Engineer: The target is the TF-B3 domain-containing protein from Dovyalis caffra: MLVFSKELKDTDLRVRFSFPTSSLRHLDFGGNNFVDLYVKDSSDELRVIRCRKRDGEYDKPVLSKGWLQFVSDYNLRVADKVVLLREDDPHLGSQFRIEAKRKIILYGEETWGDVARDN

The starting nanobody, numbered sequentially rather than by an antibody scheme, is: EVQLVESGGGQVETGGSLRLSCQASGSFSDDDSLAWFRQRPGKEREFVATIPGNGNGATYGSSVKGRFTISRDNAKSTVYLQMNSLKPEDTAVYYCYADVDDRQSWGQGTQVTVSS

This is the structural model for those sequences.
């Protein structure tokens, strides 16, 4: 199930990733200011990424702990796309899956390709 | 990197209880993420429970909610999993997990076997 698909801006890469408001229905904060998301990436590596509420009335929640490490590992750039998916099978080792996409030219057509882990 | 060592596994009958412990080589801070995972025979490793470093806000996998409780003792650098009302499908190797300063650590695992 798609949670969000978001094209990255400079602030998402350097400061904070703003969690899309329409996607908040997929998260349960349990009355806390943050929730830890256990996500599996395209390399099948398990990661913890924290989604944290901010103090401002109109401020979106942000990804904090774990986000910049994911950016670094995949060498993400402005205009790359991040896709967060919710696992429908509770027997898997995570509740979520995260993917990174980048525009490429394939047979003269612009399309979204997978981003490989940069090490 | 934090070293994690699980203990408390063993054999127990259906309906029984076990308490798992996970001893860490270093202290936990409020920003750390602590969790238990398990791997059932022939399955991938799955999420069981998590508790944030600051104590409250534990969350659980749907198959264990209401039966398992995660807790921690910061003075002992220990994470616990109290498992009640055990079922044969809870048979697995249970792994302690910590994410400290964006570095993840896994324990070696402890076997839990629930007989019918």
């Amino acid at each position: 199930m798609l949670v969000f698909s978001k094209e990255l801006k400079d602030t998402d890469l350097r400061v904070r990733f703003s969690f899309p408001t329409s996607s908040l229905r997929h998260l349960d904060f349990g009355g806390n200011n943050f929730v830890d998301l256990y996500v599996k990436d395209s390399s099948d590596e398990l990661r913890v990424i924290r989604c944290r509420k901010r103090d401002g009335e109109y401020d979106k929640p942000v990804l904090s702990k774990g986000w910049l490490q994911f950016v670094s590992d995949y060498n993400l750039r402005v205009a790359d796309k991040v896709v967060l998916l919710r696992e429908d099978d509770p027997h898997l080792g995570s509740q979520f899956r995260i993917e990174a996409k980048r525009k490429i030219i394939l047979y003269g057509e612009e399309t979204w390709g997978d981003v490989a882990r940069d090490n | 990197e934090v070293q994690l060592v699980e203990s408390g596994g063993g054999q127990v009958e259906t309906g029984g209880s076990l308490r798992l412990s996970c001893q860490a080589s270093g202290s936990f801070s409020d920003d750390d993420s602590l969790a238990w995972f398990r791997q059932r025979p022939g399955k991938e490793r799955e999420f069981v429970a998590t508790i944030p470093g600051n104590g409250n806000g534990a969350t659980y996998g749907s198959s264990v909610k209401g039966r398992f409780t995660i807790s921690r003792d910061n003075a002992k650098s220990t994470v616990y999993l109290q498992m009640n009302s055990l079922k044969p499908e809870d048979t697995a190797v249970y792994y302690c997990y910590a994410d400290v300063d964006d570095r993840q650590s896994w324990g070696q695992g402890t076997q839990v076997t629930v007989s019918s």

Analyst: All structures and outcomes here are computed from models of the binding interface, not measured.

Engineer: What does p.Thr59Asn do in the binder's CDR2?

Analyst: Predicted binding is improved. Thr59 has no steady contact with the target, whereas Asn59 hydrogen bonds to the backbone of target Asp28. The amide reaches farther than threonine's hydroxyl, which probably lets it close the gap. The backbone of binder Asp32 also gains a hydrogen bond to target Arg50. This design becomes the baseline.

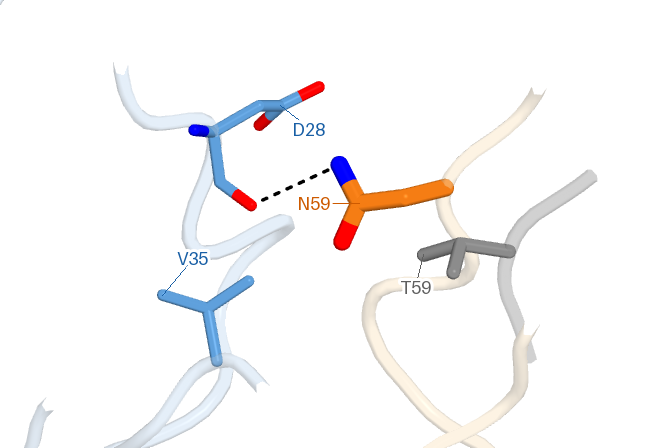
The p.Thr59Asn site with target Asp28 and Val35, showing the old side chain in gray, the new one in orange and target residues in blue. In every panel, a dashed line is a polar contact in that particular model; the text counts only contacts that most of the models share.

Engineer: Staying in CDR2, what about p.Pro52Lys + p.Gly57Leu?

Analyst: Predicted binding is sharply reduced, so the baseline stays. Pro52 rests against target Phe34, and Gly57 grazes target Phe29 and Gly30. The variant cannot be placed reliably on the target, leaving its contacts unknown. The larger side chains may crowd this loop, but neither can be blamed separately.

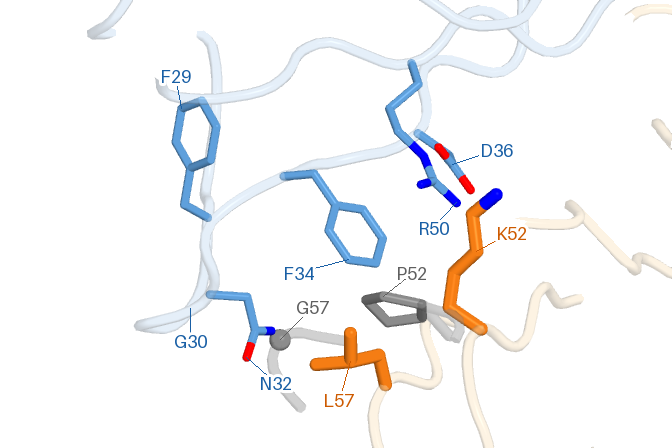
The p.Pro52Lys + p.Gly57Leu sites with target Phe29, Gly30 and Phe34.

Engineer: How does p.Asp101Asn fare in CDR3?

Analyst: It leaves predicted binding unchanged and is not kept. Neither residue makes a lasting contact with the target, so the negative charge here seems to matter little.

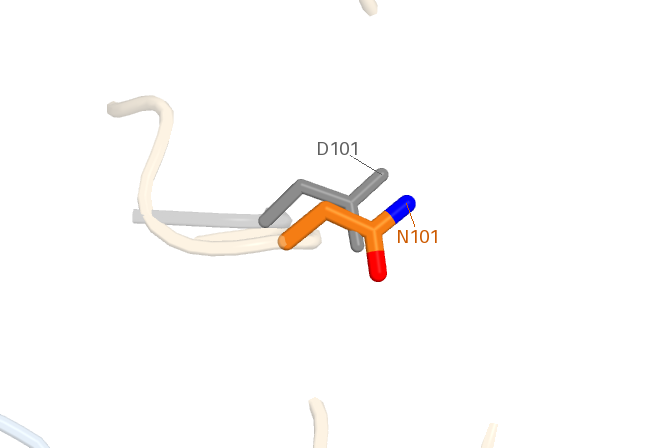
The p.Asp101Asn site, with no target residue near enough to draw.

Engineer: And p.Asn56Lys in CDR2?

Analyst: Predicted binding is about the same. The hydrogen bond from position 56 to target Asn32 uses the binder's backbone, so it survives the swap. Lysine adds packing against that asparagine, while binder Asp32 loses its backbone bond to target Arg50. The gain and loss may offset each other, and Asn56 stays.

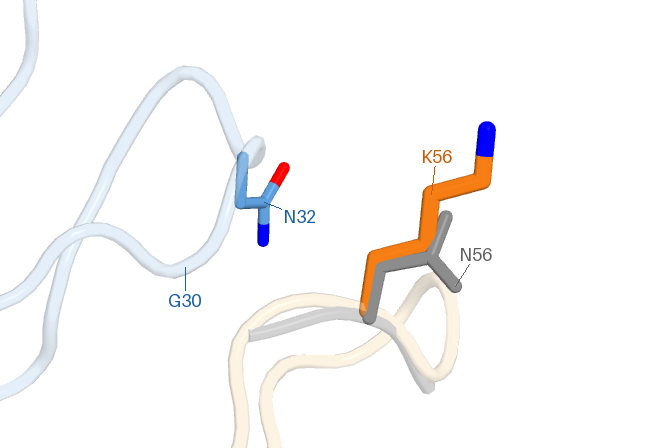
The p.Asn56Lys site beside target Gly30 and Asn32.

Engineer: What comes of p.Asp102Gly + p.Arg103Val in CDR3?

Analyst: The pair improves predicted binding, and both mutations join the baseline. Asp102 only brushes target Lys65, and Gly102, Arg103 and Val103 have no steady target contact, so the contacts do not explain the gain. A change in how the loop bends is possible, though this round cannot separate the mutations.

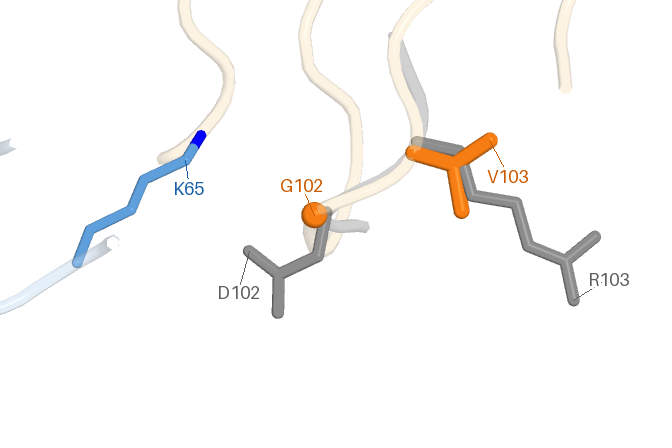
The p.Asp102Gly + p.Arg103Val sites with target Lys65.

Engineer: What about p.Ser33Gly + p.Asn54Gln, across CDR1 and CDR2?

Analyst: Predicted binding is greatly reduced, and the pair is dropped. In the baseline, Ser33 hydrogen bonds to target Asp36 and Lys65 and lies against target Val48, while Asn54 hydrogen bonds to target Asn32. The variant has no dependable bound arrangement. Glycine removes the serine hydroxyl and glutamine pushes the amide farther out, so either could be responsible.

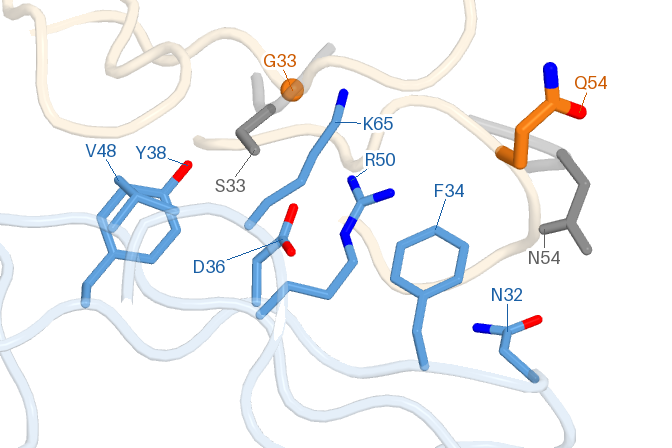
The p.Ser33Gly + p.Asn54Gln sites with target Asn32, Asp36, Val48 and Lys65.

Engineer: What if p.Gly102Asp restores the CDR3 aspartate while Val103 remains?

Analyst: Predicted binding is reduced, so Gly102 stays. Glycine has no steady contact, and aspartate only skims target Lys65 and Gly66, forming no salt bridge. This isolates position 102: next to Val103, glycine is preferred, perhaps because it allows a backbone shape that aspartate strains.

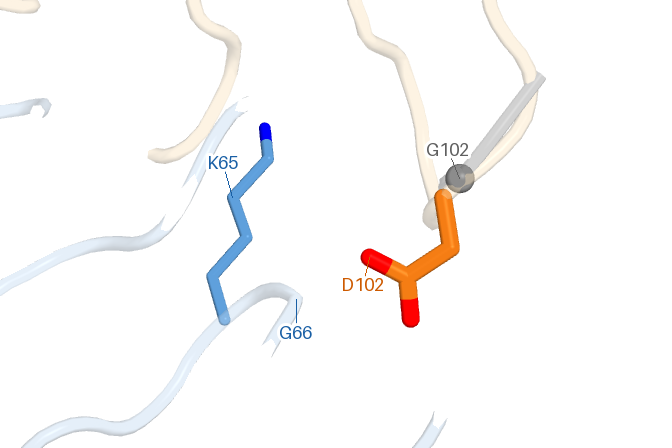
The p.Gly102Asp site near target Lys65 and Gly66.

Engineer: How does p.Gly53Asp + p.Tyr97Arg turn out?

Analyst: Predicted binding is strongly reduced, and neither is kept. Gly53 in CDR2 lightly touches target Phe34, and Tyr97 in CDR3 sits against target Tyr38, Leu46 and Val48. No trustworthy pose emerges for the variant. Arginine is plausibly a poor substitute for an aromatic ring on that hydrophobic patch, but aspartate also adds charge near a target phenylalanine.

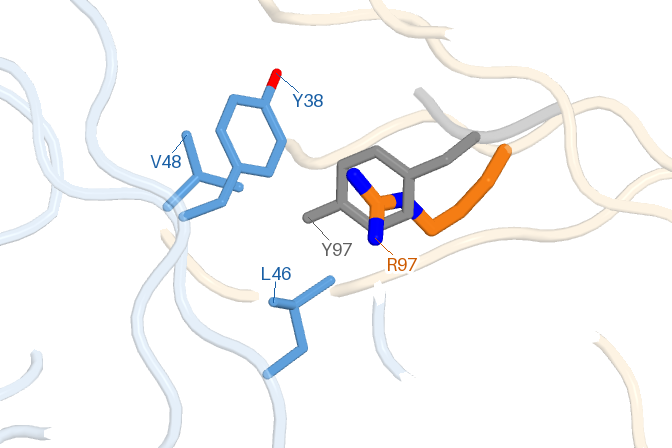
The p.Tyr97Arg site with target Tyr38, Leu46 and Val48.

Engineer: Back in CDR2, what does p.Gly57Tyr + p.Asn59Thr do?

Analyst: It reduces predicted binding by a wide margin, and the baseline holds. Where Gly57 grazes the target loop, Tyr57 presses against its Asp28, Phe29, Gly30 and Asn32, hydrogen bonding to both the side chain and backbone of Asp28. Thr59 loses asparagine's bond to that backbone and only brushes target Asp28 and Val35. Undoing the first round's gain probably explains part of the loss, and tyrosine may strain CDR2. Extra contacts do not guarantee a better design.

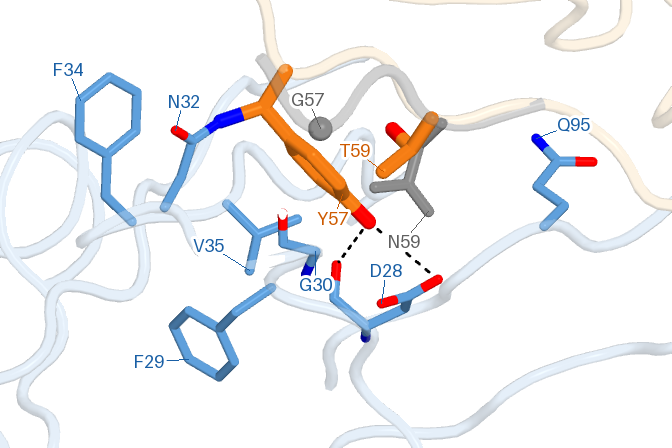
The p.Gly57Tyr + p.Asn59Thr sites with target Asp28, Phe29, Gly30, Asn32 and Val35.

Engineer: And p.Leu34Phe in CDR1?

Analyst: Predicted binding is essentially unchanged. Leucine and phenylalanine both make only glancing contact with target Tyr38, so the ring appears to add nothing useful. The baseline retains Leu34.

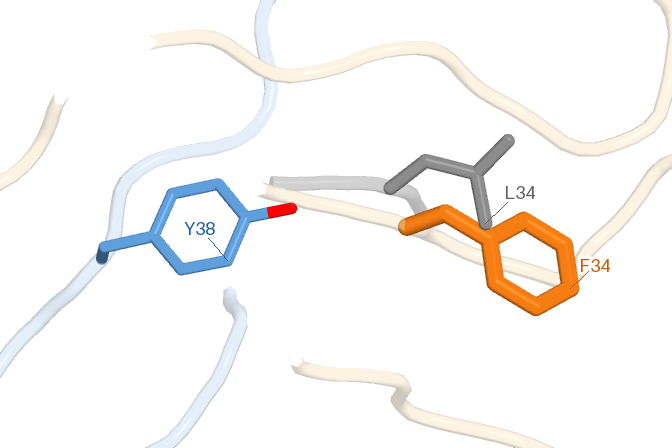
The p.Leu34Phe site beside target Tyr38.

Engineer: What happens with p.Asp32Leu in the same loop?

Analyst: Predicted binding is reduced, and Asp32 stays. Aspartate lightly touches target Arg50 and Lys65, while leucine reaches only the lysine. Hydrogen bonds to target Lys65 disappear from binder Ser33 and the backbones of binder Asp31 and Asp99. New framework packing, Arg40 against target His91 and Phe47 against target Ser94, apparently does not compensate. Asp32 may help hold its neighbors in position.

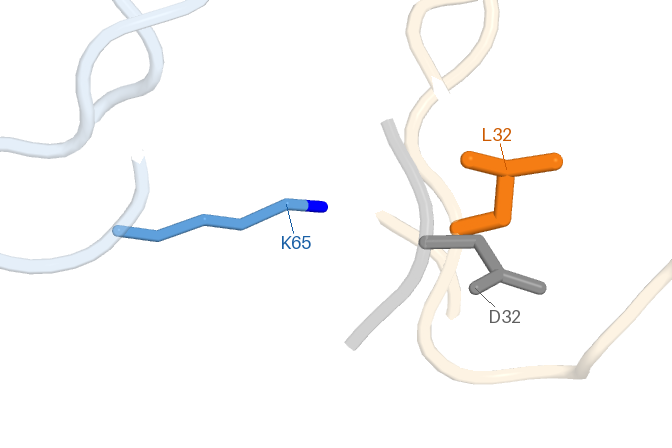
The p.Asp32Leu site with target Lys65.

Engineer: How about p.Asp30Tyr + p.Ser33Gln, also in CDR1?

Analyst: There is a large reduction in predicted binding, so both are discarded. Asp30 has only marginal contact with target Phe34, whereas Ser33 bonds to target Asp36 and Lys65. The variant's placement is too uncertain to read contacts from. Glutamine may be too long for the serine's place, though the bulky tyrosine could contribute.

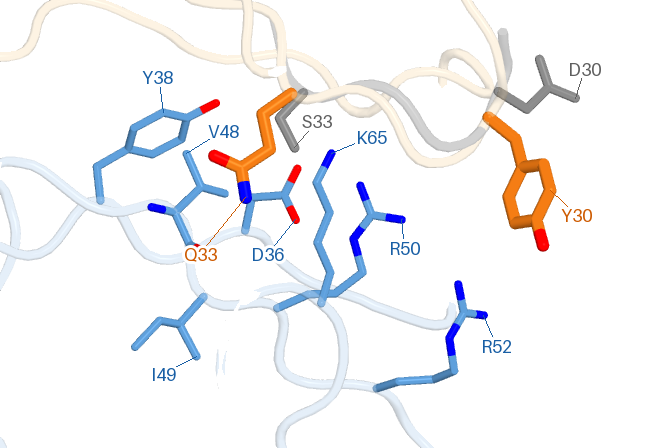
The p.Asp30Tyr + p.Ser33Gln variant laid onto the earlier design's pose, with target Asp36, Arg50 and Lys65.

Engineer: What does p.Ser33Ala + p.Thr50Ser give?

Analyst: Predicted binding is heavily reduced, and the baseline stands. Alanine lacks the hydroxyl that Ser33 offers target Asp36 and Lys65. In CDR2, Thr50 both hydrogen bonds to and leans on target Tyr38, and serine keeps its hydroxyl but gives up its methyl group. With no reliable pose for the variant, either small deletion remains a possible cause.

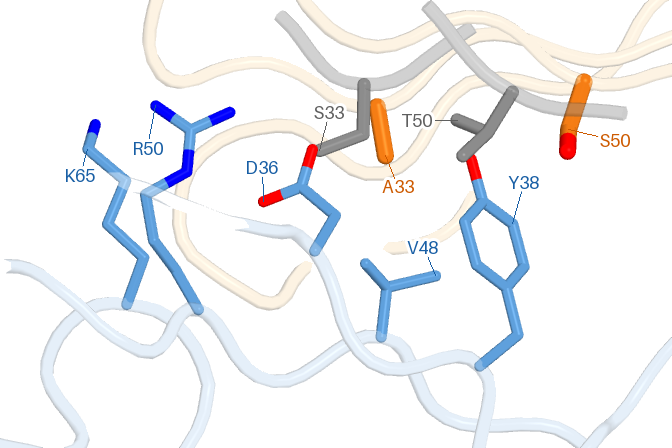
The p.Ser33Ala + p.Thr50Ser sites with target Asp36, Tyr38 and Lys65.

Engineer: And p.Ser33Phe + p.Gly57Tyr?

Analyst: This pair greatly reduces predicted binding and is not carried forward. The binder finds no convincing position on the target. Phenylalanine cannot reproduce serine's side-chain bonds to target Asp36 and Lys65, and tyrosine adds bulk beside target Phe29 and Gly30. Tyr57 also appears in an earlier unfavorable pair, so both mutations are suspects.

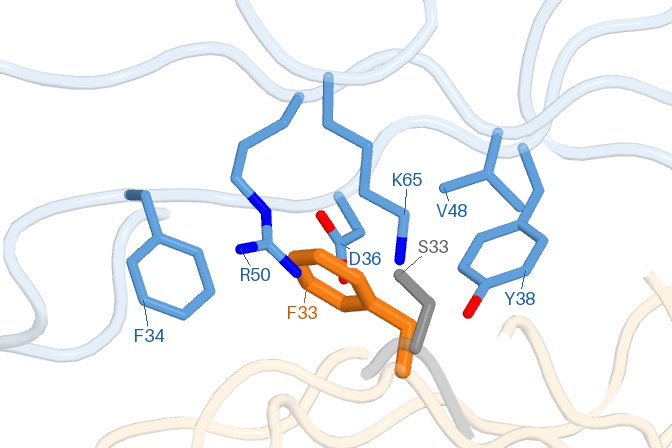
The p.Ser33Phe site, with the variant laid onto the earlier design's pose, beside target Asp36, Val48 and Lys65.

Engineer: What comes of p.Pro52Gly + p.Asn54Thr in CDR2?

Analyst: Predicted binding is greatly improved, and both enter the baseline. The mutated residues themselves lose contact. Proline's packing against target Phe34 gives way to glycine's light touch on target Phe34 and Arg50, and Thr54 lacks asparagine's bond to target Asn32. Their neighbors take over: binder Asn56 now rests on target Phe34, and the backbone of binder Gly57 hydrogen bonds to target Asn32. The loop may settle into a better fit, with the credit belonging to the pair.

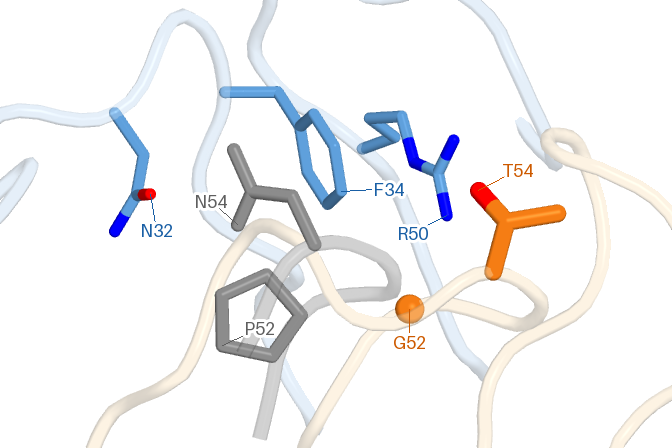
The p.Pro52Gly + p.Asn54Thr sites with target Asn32, Phe34 and Arg50.

Engineer: How does p.Ser33Leu + p.Gly57Thr compare with that baseline?

Analyst: Predicted binding is sharply reduced, and neither is adopted. The variant yields no credible pose. Leucine has no polar group to replace serine's bonds to target Asp36 and Lys65. Threonine's branched side chain might also disfavor the backbone shape that lets Gly57 bond to target Asn32.

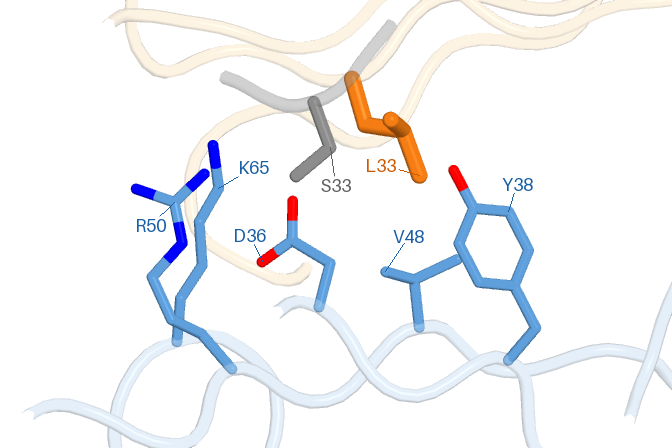
The p.Ser33Leu site with target Asp36, Val48 and Lys65.

Engineer: What about p.Asn56Lys + p.Gln104Pro, across CDR2 and CDR3?

Analyst: Together they strongly reduce predicted binding, so the baseline stays. Pro104 loses glutamine's hydrogen bond to the backbone of target Leu46, and Lys56 trades packing on target Phe34 for a backbone bond to target Asn32. Target Arg50 lets go of the backbones of binder Asp30 and Asp32 and engages binder Asp31 instead. Binder Gly57 gains a backbone bond to target Gly30, but the binder's own Lys65 loses its salt bridge to target Asp28. Proline is a tempting explanation, yet the earlier neutral result for Lys56 comes from a different CDR2 sequence and does not clear it here.

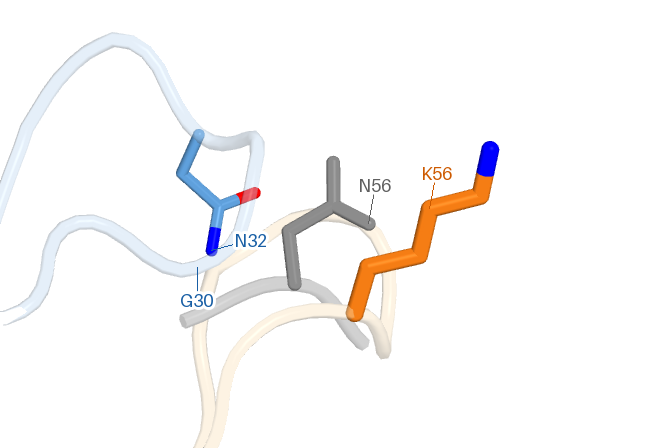
The p.Asn56Lys site, with the old binder laid onto the new pose, near target Gly30 and Asn32.

Engineer: What does p.Leu34Pro + p.Asp99Glu do, across CDR1 and CDR3?

Analyst: Predicted binding is much reduced, and the pair is set aside. Glu99 keeps aspartate's salt bridge and packing with target Lys65, but loses the backbone bond to it and the contact with target Val48. Pro34, like leucine, only grazes target Tyr38. The pose shifts: binder Asp31 moves its backbone bond from target Lys65 to Arg50, binder Asp30 and Asp32 lose theirs to that arginine, and binder Ser33 gains contacts with target Asp36 and Tyr38. Either the longer acid or proline's constrained backbone could disturb the alignment.

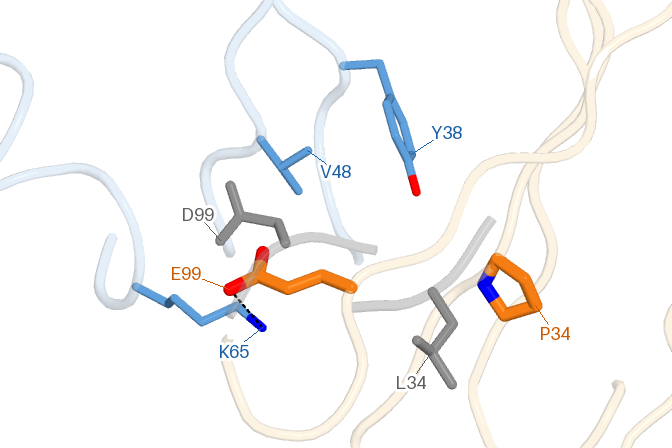
The p.Leu34Pro + p.Asp99Glu sites with target Tyr38, Val48 and Lys65.

Engineer: And p.Asp31Phe + p.Ser33Thr in CDR1?

Analyst: Predicted binding is steeply reduced, and neither is retained. In the baseline, Asp31 bonds through its backbone to target Lys65, which Ser33 also engages along with target Asp36. The variant cannot be positioned with confidence. Threonine preserves a hydroxyl, but its methyl may crowd the site, or phenylalanine may unsettle the acidic loop.

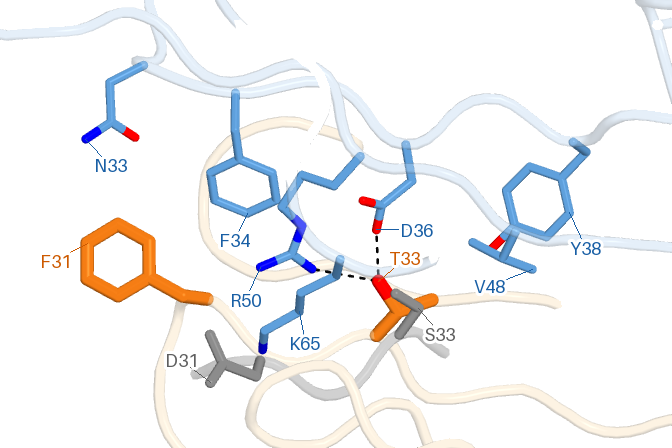
The p.Asp31Phe + p.Ser33Thr sites with target Phe34, Asp36, Arg50 and Lys65.

Engineer: Which design is best overall?

Analyst: It carries p.Pro52Gly + p.Asn54Thr + p.Thr59Asn + p.Asp102Gly + p.Arg103Val. Its predicted binding is greatly improved over the start, and its interface is modelled with confidence. Its sequence is: EVQLVESGGGQVETGGSLRLSCQASGSFSDDDSLAWFRQRPGKEREFVATIGGTGNGANYGSSVKGRFTISRDNAKSTVYLQMNSLKPEDTAVYYCYADVDGVQSWGQGTQVTVSS

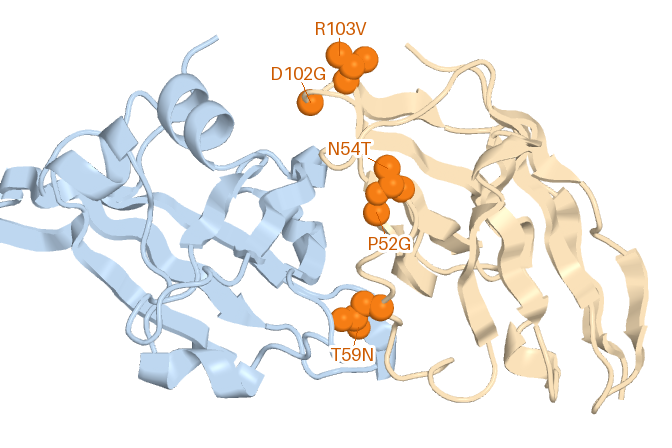
The whole final complex, with the target pale blue, the binder pale orange and side chains that differ from the start as orange spheres.

Engineer: What does this target want from a binder?

Analyst: The predictions favor aromatic and hydrophobic cover over target Tyr38, Leu46 and Val48, supplied by binder Ala35, Phe37, Phe47, Tyr97 and Trp106, with Thr50 adding a hydrogen bond to the target tyrosine. That rests mostly on modelled contacts, since none of these positions is mutated alone.

Beside that patch, they favor closely fitted polar groups. Binder Ser33 links target Asp36 and Lys65, Asp99 pairs with that lysine, and Gln104 reaches the backbone of target Leu46. The backbone of binder Asp30 through Asp32 holds target Arg50 and Lys65. Every variant replacing Ser33 fares far worse, though each carries a second mutation.

In CDR2, they favor Gly52 together with Thr54, leaving Asn56 against target Phe34 and Gly57 bonded to target Asn32. Binder Asn59 and Lys65 engage target Asp28. In CDR3, glycine is preferred to aspartate at position 102.

The predictions argue against leucine at binder position 32 and, less certainly because the mutations come in pairs, against replacing Ser33, adding bulk at 57, putting charge at 97, lengthening Asp99 or introducing proline at 34 or 104.